The starting design is a 116-residue nanobody modelled against a cupin domain-containing protein from Terriglobus. It sits mostly on the target's loops, using framework residues as well as its three binding loops, the CDRs. All structures and binding effects here are computed estimates, untested by experiment.

The target sequence: MFGEPVELVLTSDKTNGMFSIGRQTCKPGSGTPPHVHQHEDEVFSVVTGHFEIFNGESWTEIPKNGIIFAPRGGVHCFRNCGDTDGTIQFICSGDRFDIFLEGLSRYVLPQDVQAIVDYSATYGITYPTLPPPSA

The starting nanobody: QVQLQESGGGLVQAGGSLRLSCVASGRSLSDFIAVWFRQAPGKERKFVAAIQGGSTYYAESVKGRFTISRDNAKNTVHLQMNSLKPEDTAVYYCHSFKLPEPYGYWGKGTQVTVSS

Backbone model:
Amino acid sequence: MFGEPVELVLTSDKTNGMFSIGRQTCKPGSGTPPHVHQHEDEVFSVVTGHFEIFNGESWTEIPKNGIIFAPRGGVHCFRNCGDTDGTIQFICSGDRFDIFLEGLSRYVLPQDVQAIVDYSATYGITYPTLPPPSA
Amino acid sequence: QVQLQESGGGLVQAGGSLRLSCVASGRSLSDFIAVWFRQAPGKERKFVAAIQGGSTYYAESVKGRFTISRDNAKNTVHLQMNSLKPEDTAVYYCHSFKLPEPYGYWGKGTQVTVSS
């Protein structure tokens, strides 16, 4: 996802379409762009290292042995705030996000930035810091 | 406050050249991805070129004619446009972003008009 590997630990087809679980390994300072989900709620936890979640106003580190909840409709992103590679885990509600991530893997930044935005919009995912969707 | 300002647009004959500049103020954007887009009247915005670190990327329609470059000392990104065609007529916008930065930045655009 965005140039860093993502593992689908549990796909939504195995949970009767209720949720999926994924993990992403990130280099120091790496993460996702700020984004908004129309259809998914997310729970973040740390497998290894240190991660912060942006909530639209400020960054909060995910507590050791804890979680941060990111409801749909809010702006959020994560970043590795440690000095080594780390792994973040996300639980995502519904039956579309794991499929979305598989399709997203076809695109690379920076040349595919408009395609990423357009593809994401078809899943109800938007990015405040990237170009708006074409249509 | 951070601002991007494009310059260097104008009217040029087909086959001519223009050099666009995008100057950032308020913060260094040397570690950001910089992208040029263009938008013709009544058309959707299209990717033109991007630079990230030392790597450059181009839309197929401009490869071999356009060159993107960056001068980090001047906080400026350039787009050298050679062998211009009427199809290159558009407003050209610069945009900068960085993952996972909470803010992205846009310029106001500069008009390029290529007459036949």

Numbering runs sequentially along each chain and follows no antibody scheme. The binder's Ile33, Phe47, Ala50 and Tyr57 gather around target Pro110 and Gln111. Framework residues Phe37, Glu44, Arg45 and Trp106 meet the target's helical Val113 and Gln114 and its proline-rich tail. CDR3 reaches from target Thr129 and Leu130, past Leu109, to the loop around Thr32 and nearby strands. Each new design is compared with its parent, the best design so far.

What does Leu99 to Val do to complex formation? This CDR3 leucine touches target Phe2, Thr32, Pro33 and Leu109. Complex formation is predicted to be favoured, and the design becomes the parent. Valine keeps only Thr32 and Pro33, while binder Pro102 loses target Trp59. Lost contacts do not explain a gain, though a shorter, branched side chain may fit this loop more comfortably.

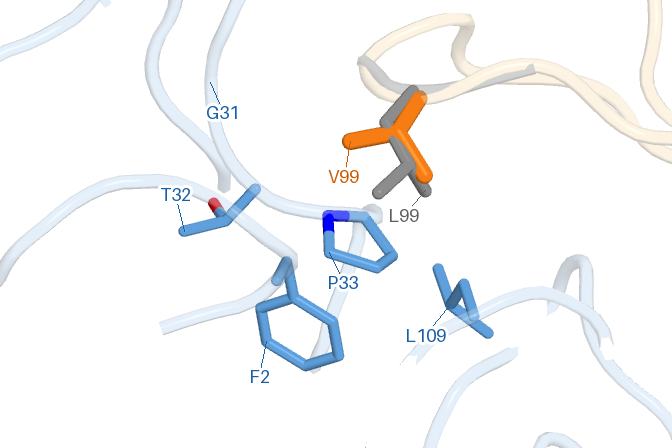
Leu99 to Val, with the old side chain in gray, the new one in orange, and target Phe2, Thr32, Pro33 and Leu109 in blue. Dashes in these pictures mark polar contacts in a single prediction; the discussion ignores those that don't recur across predictions.

Does Pro100 to Ser make a stronger binder? This CDR3 proline lies against target Ser30, Gly31, Trp59 and Arg79. No, predicted binding is about equivalent, and the parent stays. Serine hydrogen-bonds to the backbone of Gly31 and Thr32, and its own backbone bonds to Thr32 and Arg79. These polar contacts may merely offset the lost packing and the cost of shedding water.

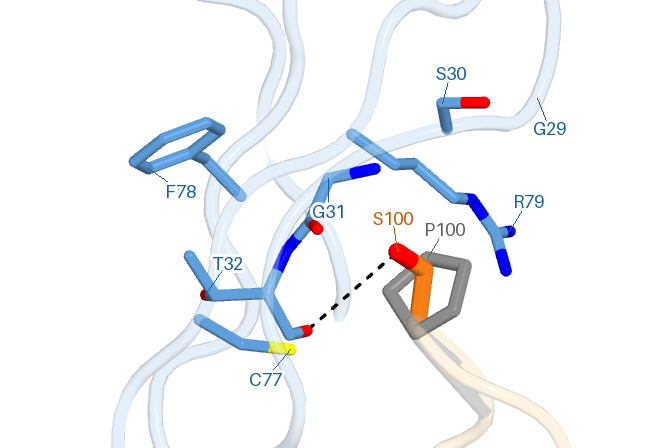
Pro100 to Ser, beside target Gly31, Thr32 and Arg79.

How do Tyr57 to Val and Pro102 to Leu look together? Tyr57 in CDR2 covers target Pro110 and Gln111, while Pro102 in CDR3 meets target Phe54. Very poor: predicted binding deteriorates sharply, and both are dropped. The nanobody can no longer be placed reliably on the target, so there are no new contacts to interpret, and neither replacement can be singled out.

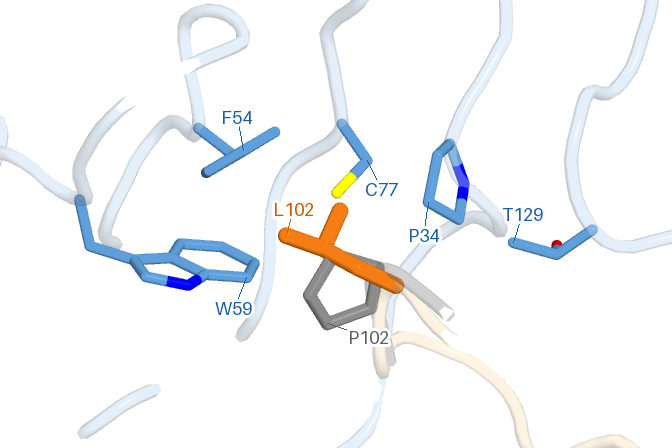
Pro102 to Leu, near target Pro34, Phe54 and Trp59.

What happens to the complex with Tyr57 to Met and Phe97 to Tyr? Tyr57 rests on target Pro110 and Gln111, and Phe97 in CDR3 sits among target Leu109, Val113 and Leu130. Its formation is predicted to be strongly disfavoured, so the parent stands. No trustworthy binding arrangement emerges. A hydroxyl in a hydrophobic patch could be costly, as could losing the ring at position 57.

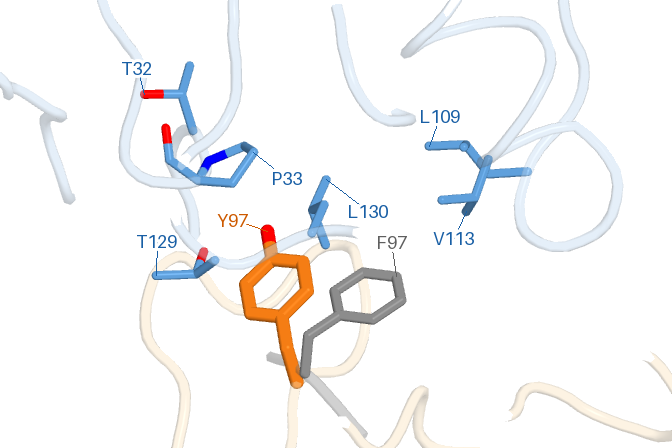
Phe97 to Tyr, among target Leu109, Val113 and Leu130.

Is the Tyr103 to Glu design a stronger binder than its parent? This CDR3 tyrosine only grazes target Thr129. Yes, it is predicted to be stronger, and it becomes the parent. Glutamate is just as marginally in touch with Thr129, so the contacts offer no explanation. A charged side chain may simply suit the edge of the interface better than an aromatic ring.

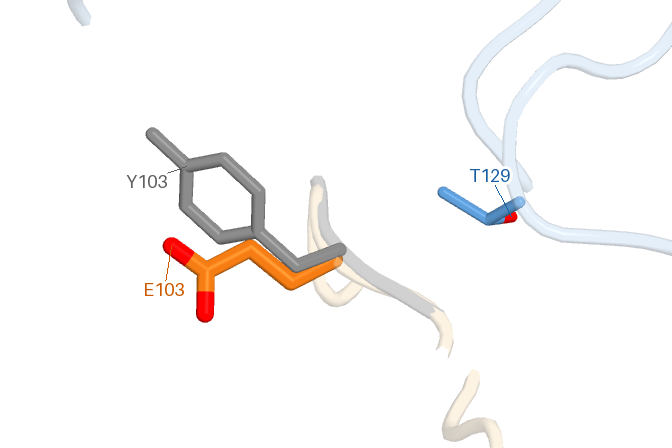
Tyr103 to Glu, beside target Thr129.

How does Gly104 to Leu look for binding? This CDR3 glycine hardly reaches target Thr129. Very poor: modelled binding falls steeply, and glycine stays. Leucine does make fuller contact with Thr129, but its bulk may be more than this spot can take without shifting the loop.

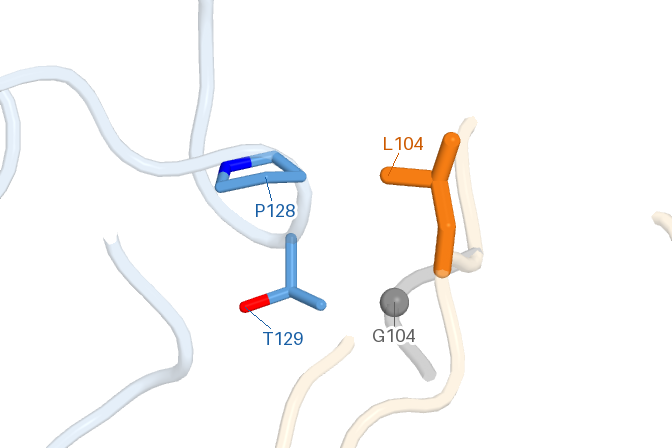
Gly104 to Leu, with target Pro128 and Thr129.

How do Ile33 to Phe and Phe97 to His affect complex formation? Ile33 in CDR1 touches target Pro110, and Phe97 meets target Leu109, Val113 and Leu130. The complex is predicted to be much less favourable, and neither is kept. Phe33 reaches Leu109 as well as Pro110. His97 hydrogen-bonds to target Thr129 and keeps Leu130, but gives up Leu109 and Val113. Lost hydrophobic packing at 97, crowding at 33, or both could be responsible.

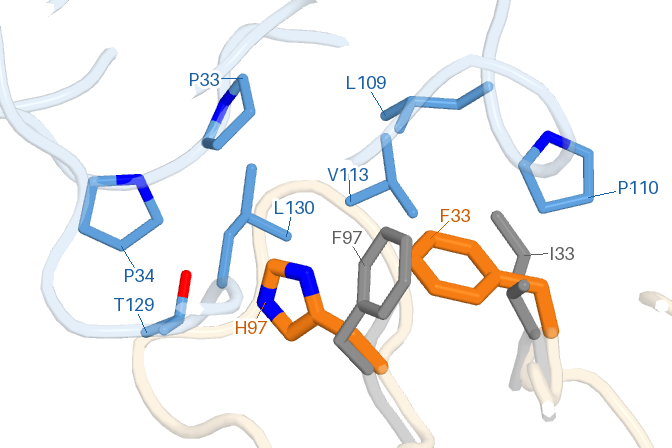
Ile33 to Phe and Phe97 to His, with target Leu109, Pro110, Val113, Thr129 and Leu130.

Do Asp31 to Thr and Gly104 to Ala make a stronger binder? Asp31 in CDR1 has no lasting contact with the target, and Gly104 just brushes target Thr129. Yes, predicted binding is stronger, and both pass into the new parent. Thr31 also lacks a steady partner, while Ala104 settles against Thr129. A methyl group filling a small gap is a plausible reason, though neither replacement is tried alone.

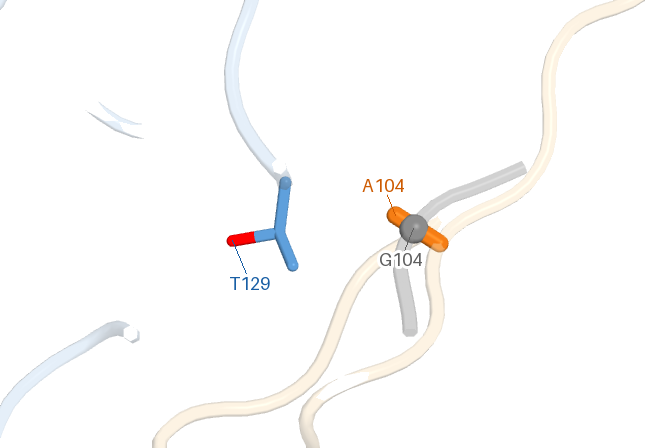
Gly104 to Ala, beside target Thr129.

How does Phe97 to Leu look? The ring spans target Leu109, Val113 and Leu130. Poor: computed binding deteriorates, and phenylalanine stays. Leucine makes only glancing contact with target Thr129 and Leu130. Being hydrophobic is apparently not enough here, and the patch seems to need the reach and broad face of the ring.

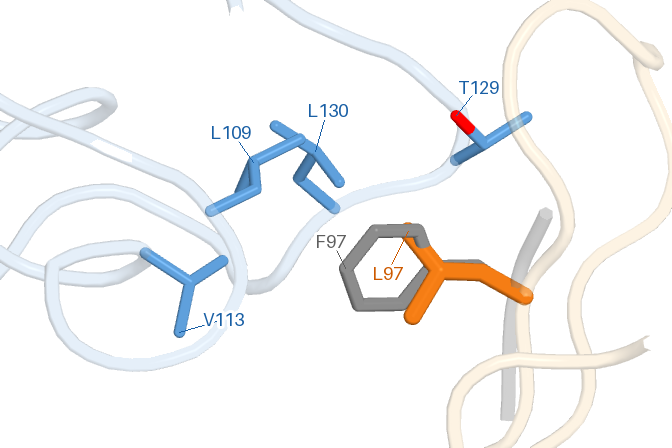
Phe97 to Leu, among target Leu109, Val113, Thr129 and Leu130.

What do His95 to Thr and Glu103 to Ser do to the complex? His95 in CDR3 hydrogen-bonds to the backbone of target Thr129, a residue Glu103 only skims. Complex formation is predicted to be strongly disfavoured, and the parent is retained. Thr95 has no stable target contact, while Ser103 skims Thr129 as glutamate did. The lost hydrogen bond is a likely cause, but removing the glutamate may also contribute.

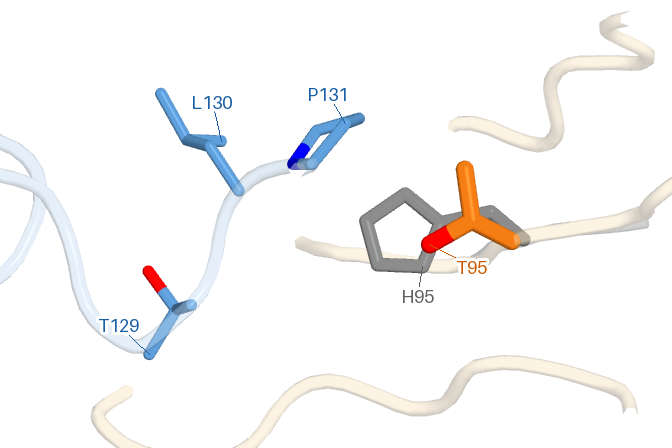
His95 to Thr, near target Thr129, Leu130 and Pro131.

Is Ile33 to Trp an improvement on the parent? The isoleucine leans on target Pro110. No, predicted binding is far weaker, and isoleucine stays. Tryptophan still meets Pro110, while binder Phe97 loses target Val113. The large ring may nudge the nanobody out of its preferred position without finding any new partner.

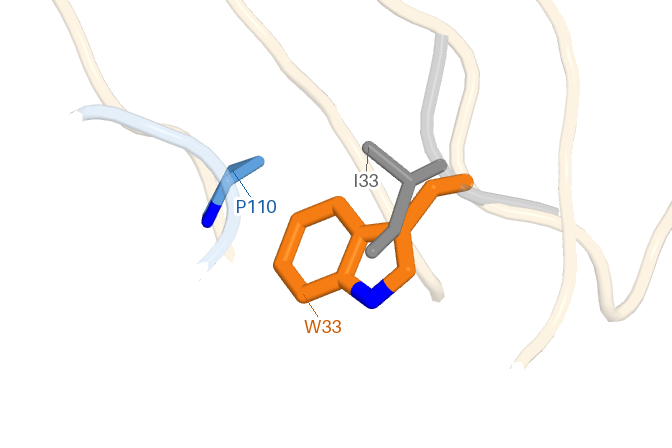
Ile33 to Trp, beside target Pro110.

How does Pro100 to Ala look for binding? In this parent, the proline contacts target Gly31, Trp59 and Arg79. Unremarkable: predicted binding is essentially unchanged, and proline is kept. Alanine retains Gly31 and Arg79, loses Trp59 and adds a backbone hydrogen bond to Arg79, which also forms a salt bridge with binder Glu101. As with serine, polar gains seem to balance lost packing.

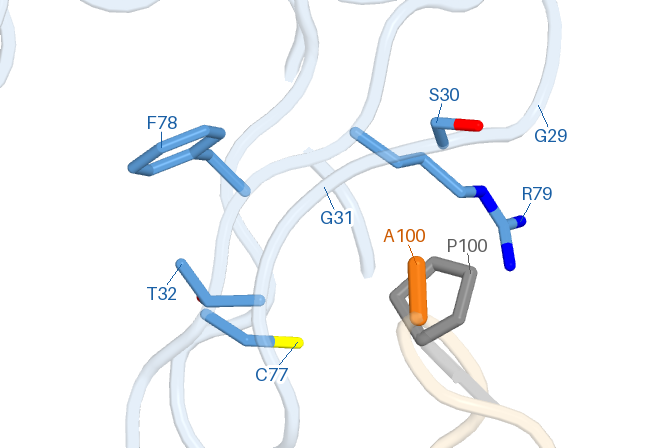
Pro100 to Ala, with target Gly31, Thr32 and Arg79.

What does Ala104 to Ile mean for complex formation? The alanine is tucked against target Thr129. The complex is predicted to be strongly disfavoured, so alanine remains. Isoleucine touches target Pro128 as well as Thr129, yet fares badly, as leucine did. Together they suggest room for a methyl group and little more.

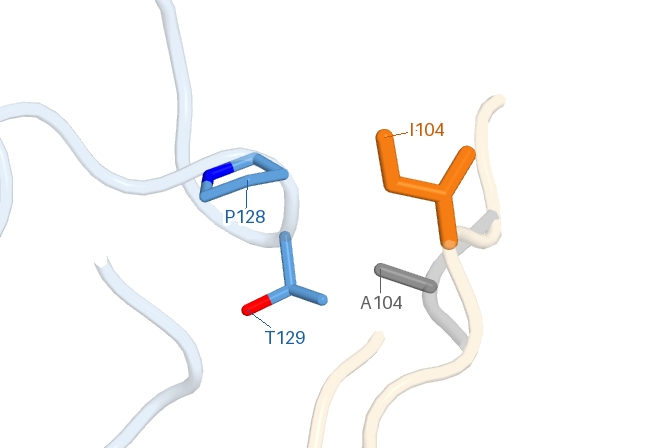
Ala104 to Ile, with target Pro128 and Thr129.

Does Tyr57 to Lys strengthen binding? The tyrosine lies across target Pro110 and Gln111. No, binding is expected to be weaker, and the parent stays. Lysine reaches the same residues, so the difference probably lies in the quality of contact. Aromatic rings stack well on proline, and a flexible, charged chain is a poor substitute.

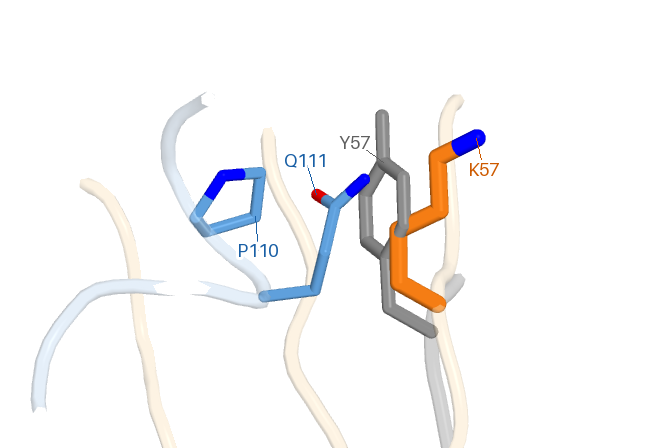
Tyr57 to Lys, beside target Pro110 and Gln111.

What is the outlook for His95 to Arg? The histidine hydrogen-bonds to the target backbone at Thr129. Poor: modelled binding declines, and histidine is kept. Arginine bonds to the backbone of target Thr129 and Leu130 and lies along Leu130 and Pro131, but binder Trp106 loses its contact with Pro131. The longer side chain may gain its bonds by displacing useful packing.

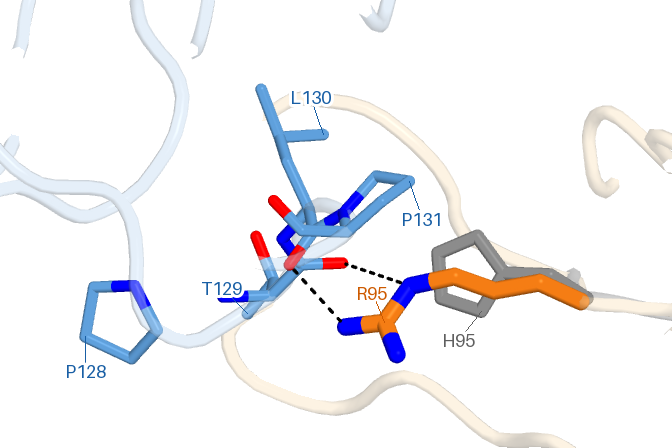
His95 to Arg, with target Thr129, Leu130 and Pro131.

How does Gln52 to Asp affect the complex? This CDR2 glutamine lightly brushes target Leu109 and Pro110. It is predicted to leave complex formation about the same, and the parent stands. Aspartate has no persistent target contact, suggesting that this position contributes little. Binder Phe97 also loses target Val113, so that loss alone need not be costly.

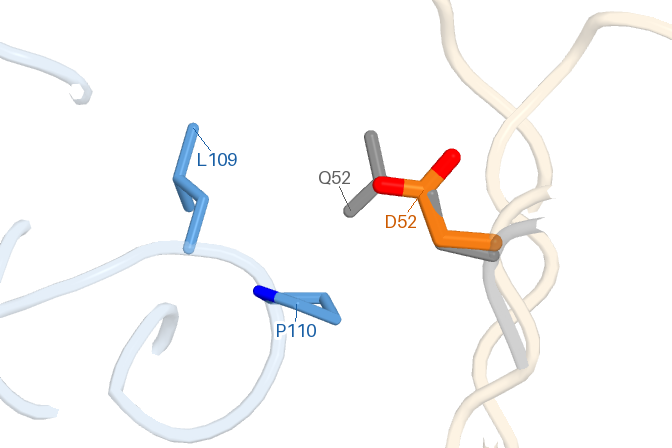
Gln52 to Asp, near target Leu109 and Pro110.

Is the Pro102 to Met design a stronger binder? The proline rests against target Phe54. No, it is predicted to be weaker, and proline stays. Methionine keeps Phe54 and adds target Pro34, Val75 and Pro128. Elsewhere in the binder, His95 gains target Leu130, Glu101 forms a salt bridge with target Arg79, and Phe97 loses target Val113. The added contacts do not explain the decline, but proline's rigidity may help shape CDR3.

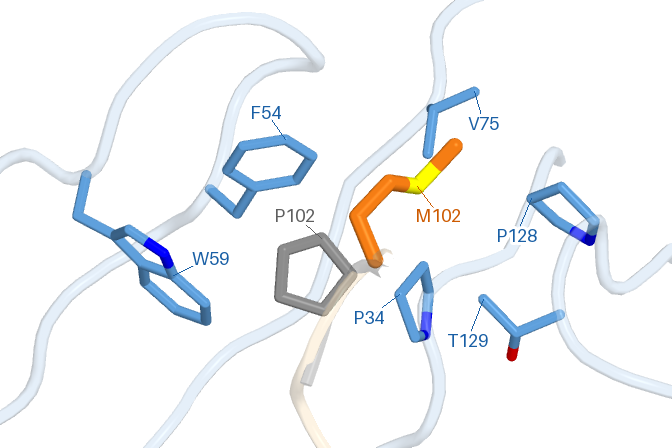
Pro102 to Met, among target Pro34, Phe54, Val75 and Pro128.

How do Tyr57 to Lys and Phe97 to Val look together? Tyr57 covers target Pro110 and Gln111, and Phe97 covers target Leu109, Val113 and Leu130. Very poor: predicted binding drops sharply, and neither is kept. Lys57 holds only Gln111, and Val97 only Leu130. Since the lysine alone does less harm, shrinking residue 97 probably adds to the loss.

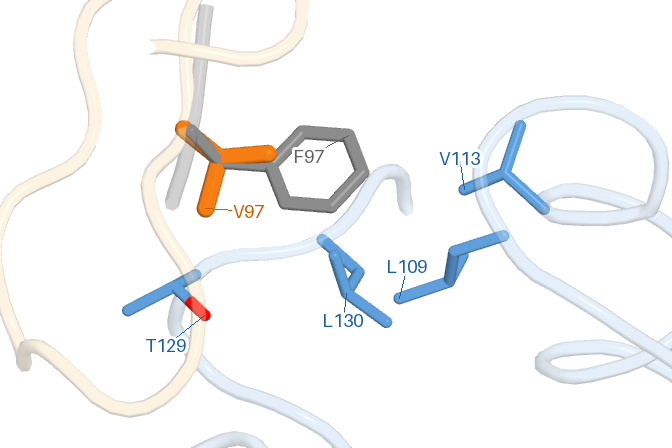
Phe97 to Val, with target Leu109, Val113 and Leu130.

The best design overall carries Asp31 to Thr, Leu99 to Val, Tyr103 to Glu and Gly104 to Ala. It is predicted to bind far better than the starting nanobody, and its interface is modelled with confidence.

Its sequence: QVQLQESGGGLVQAGGSLRLSCVASGRSLSTFIAVWFRQAPGKERKFVAAIQGGSTYYAESVKGRFTISRDNAKNTVHLQMNSLKPEDTAVYYCHSFKVPEPEAYWGKGTQVTVSS

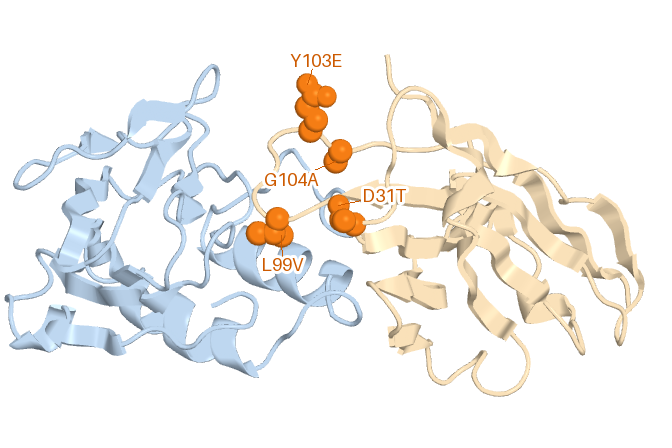
The whole final complex, with the target in pale blue, the binder in pale orange and the side chains that differ from the start as orange spheres.

For this target, the predictions favour a closely fitted, largely hydrophobic interface. On the binder, that means phenylalanine at 97 against target Leu109, Val113 and Leu130, tyrosine at 57 over target Pro110 and Gln111, and a moderately sized isoleucine at 33. Histidine at 95 supplies a hydrogen bond to the backbone of target Thr129, while framework Phe37 and Trp106, never varied here, rest against target Pro131.

Around this core, the predictions favour compact CDR3 residues: valine at 99, proline at 102 and probably alanine at 104, whose gain comes paired with threonine at 31. Glutamate is preferred to tyrosine at the peripheral position 103, while 52 and 100 tolerate the replacements tried. The things to avoid are bulk at 33 or 104, a long side chain at 95 or 102, and loss of the rings at 57 or 97. Extra contacts alone are a poor guide, since several designs gain them and are still predicted to bind less well.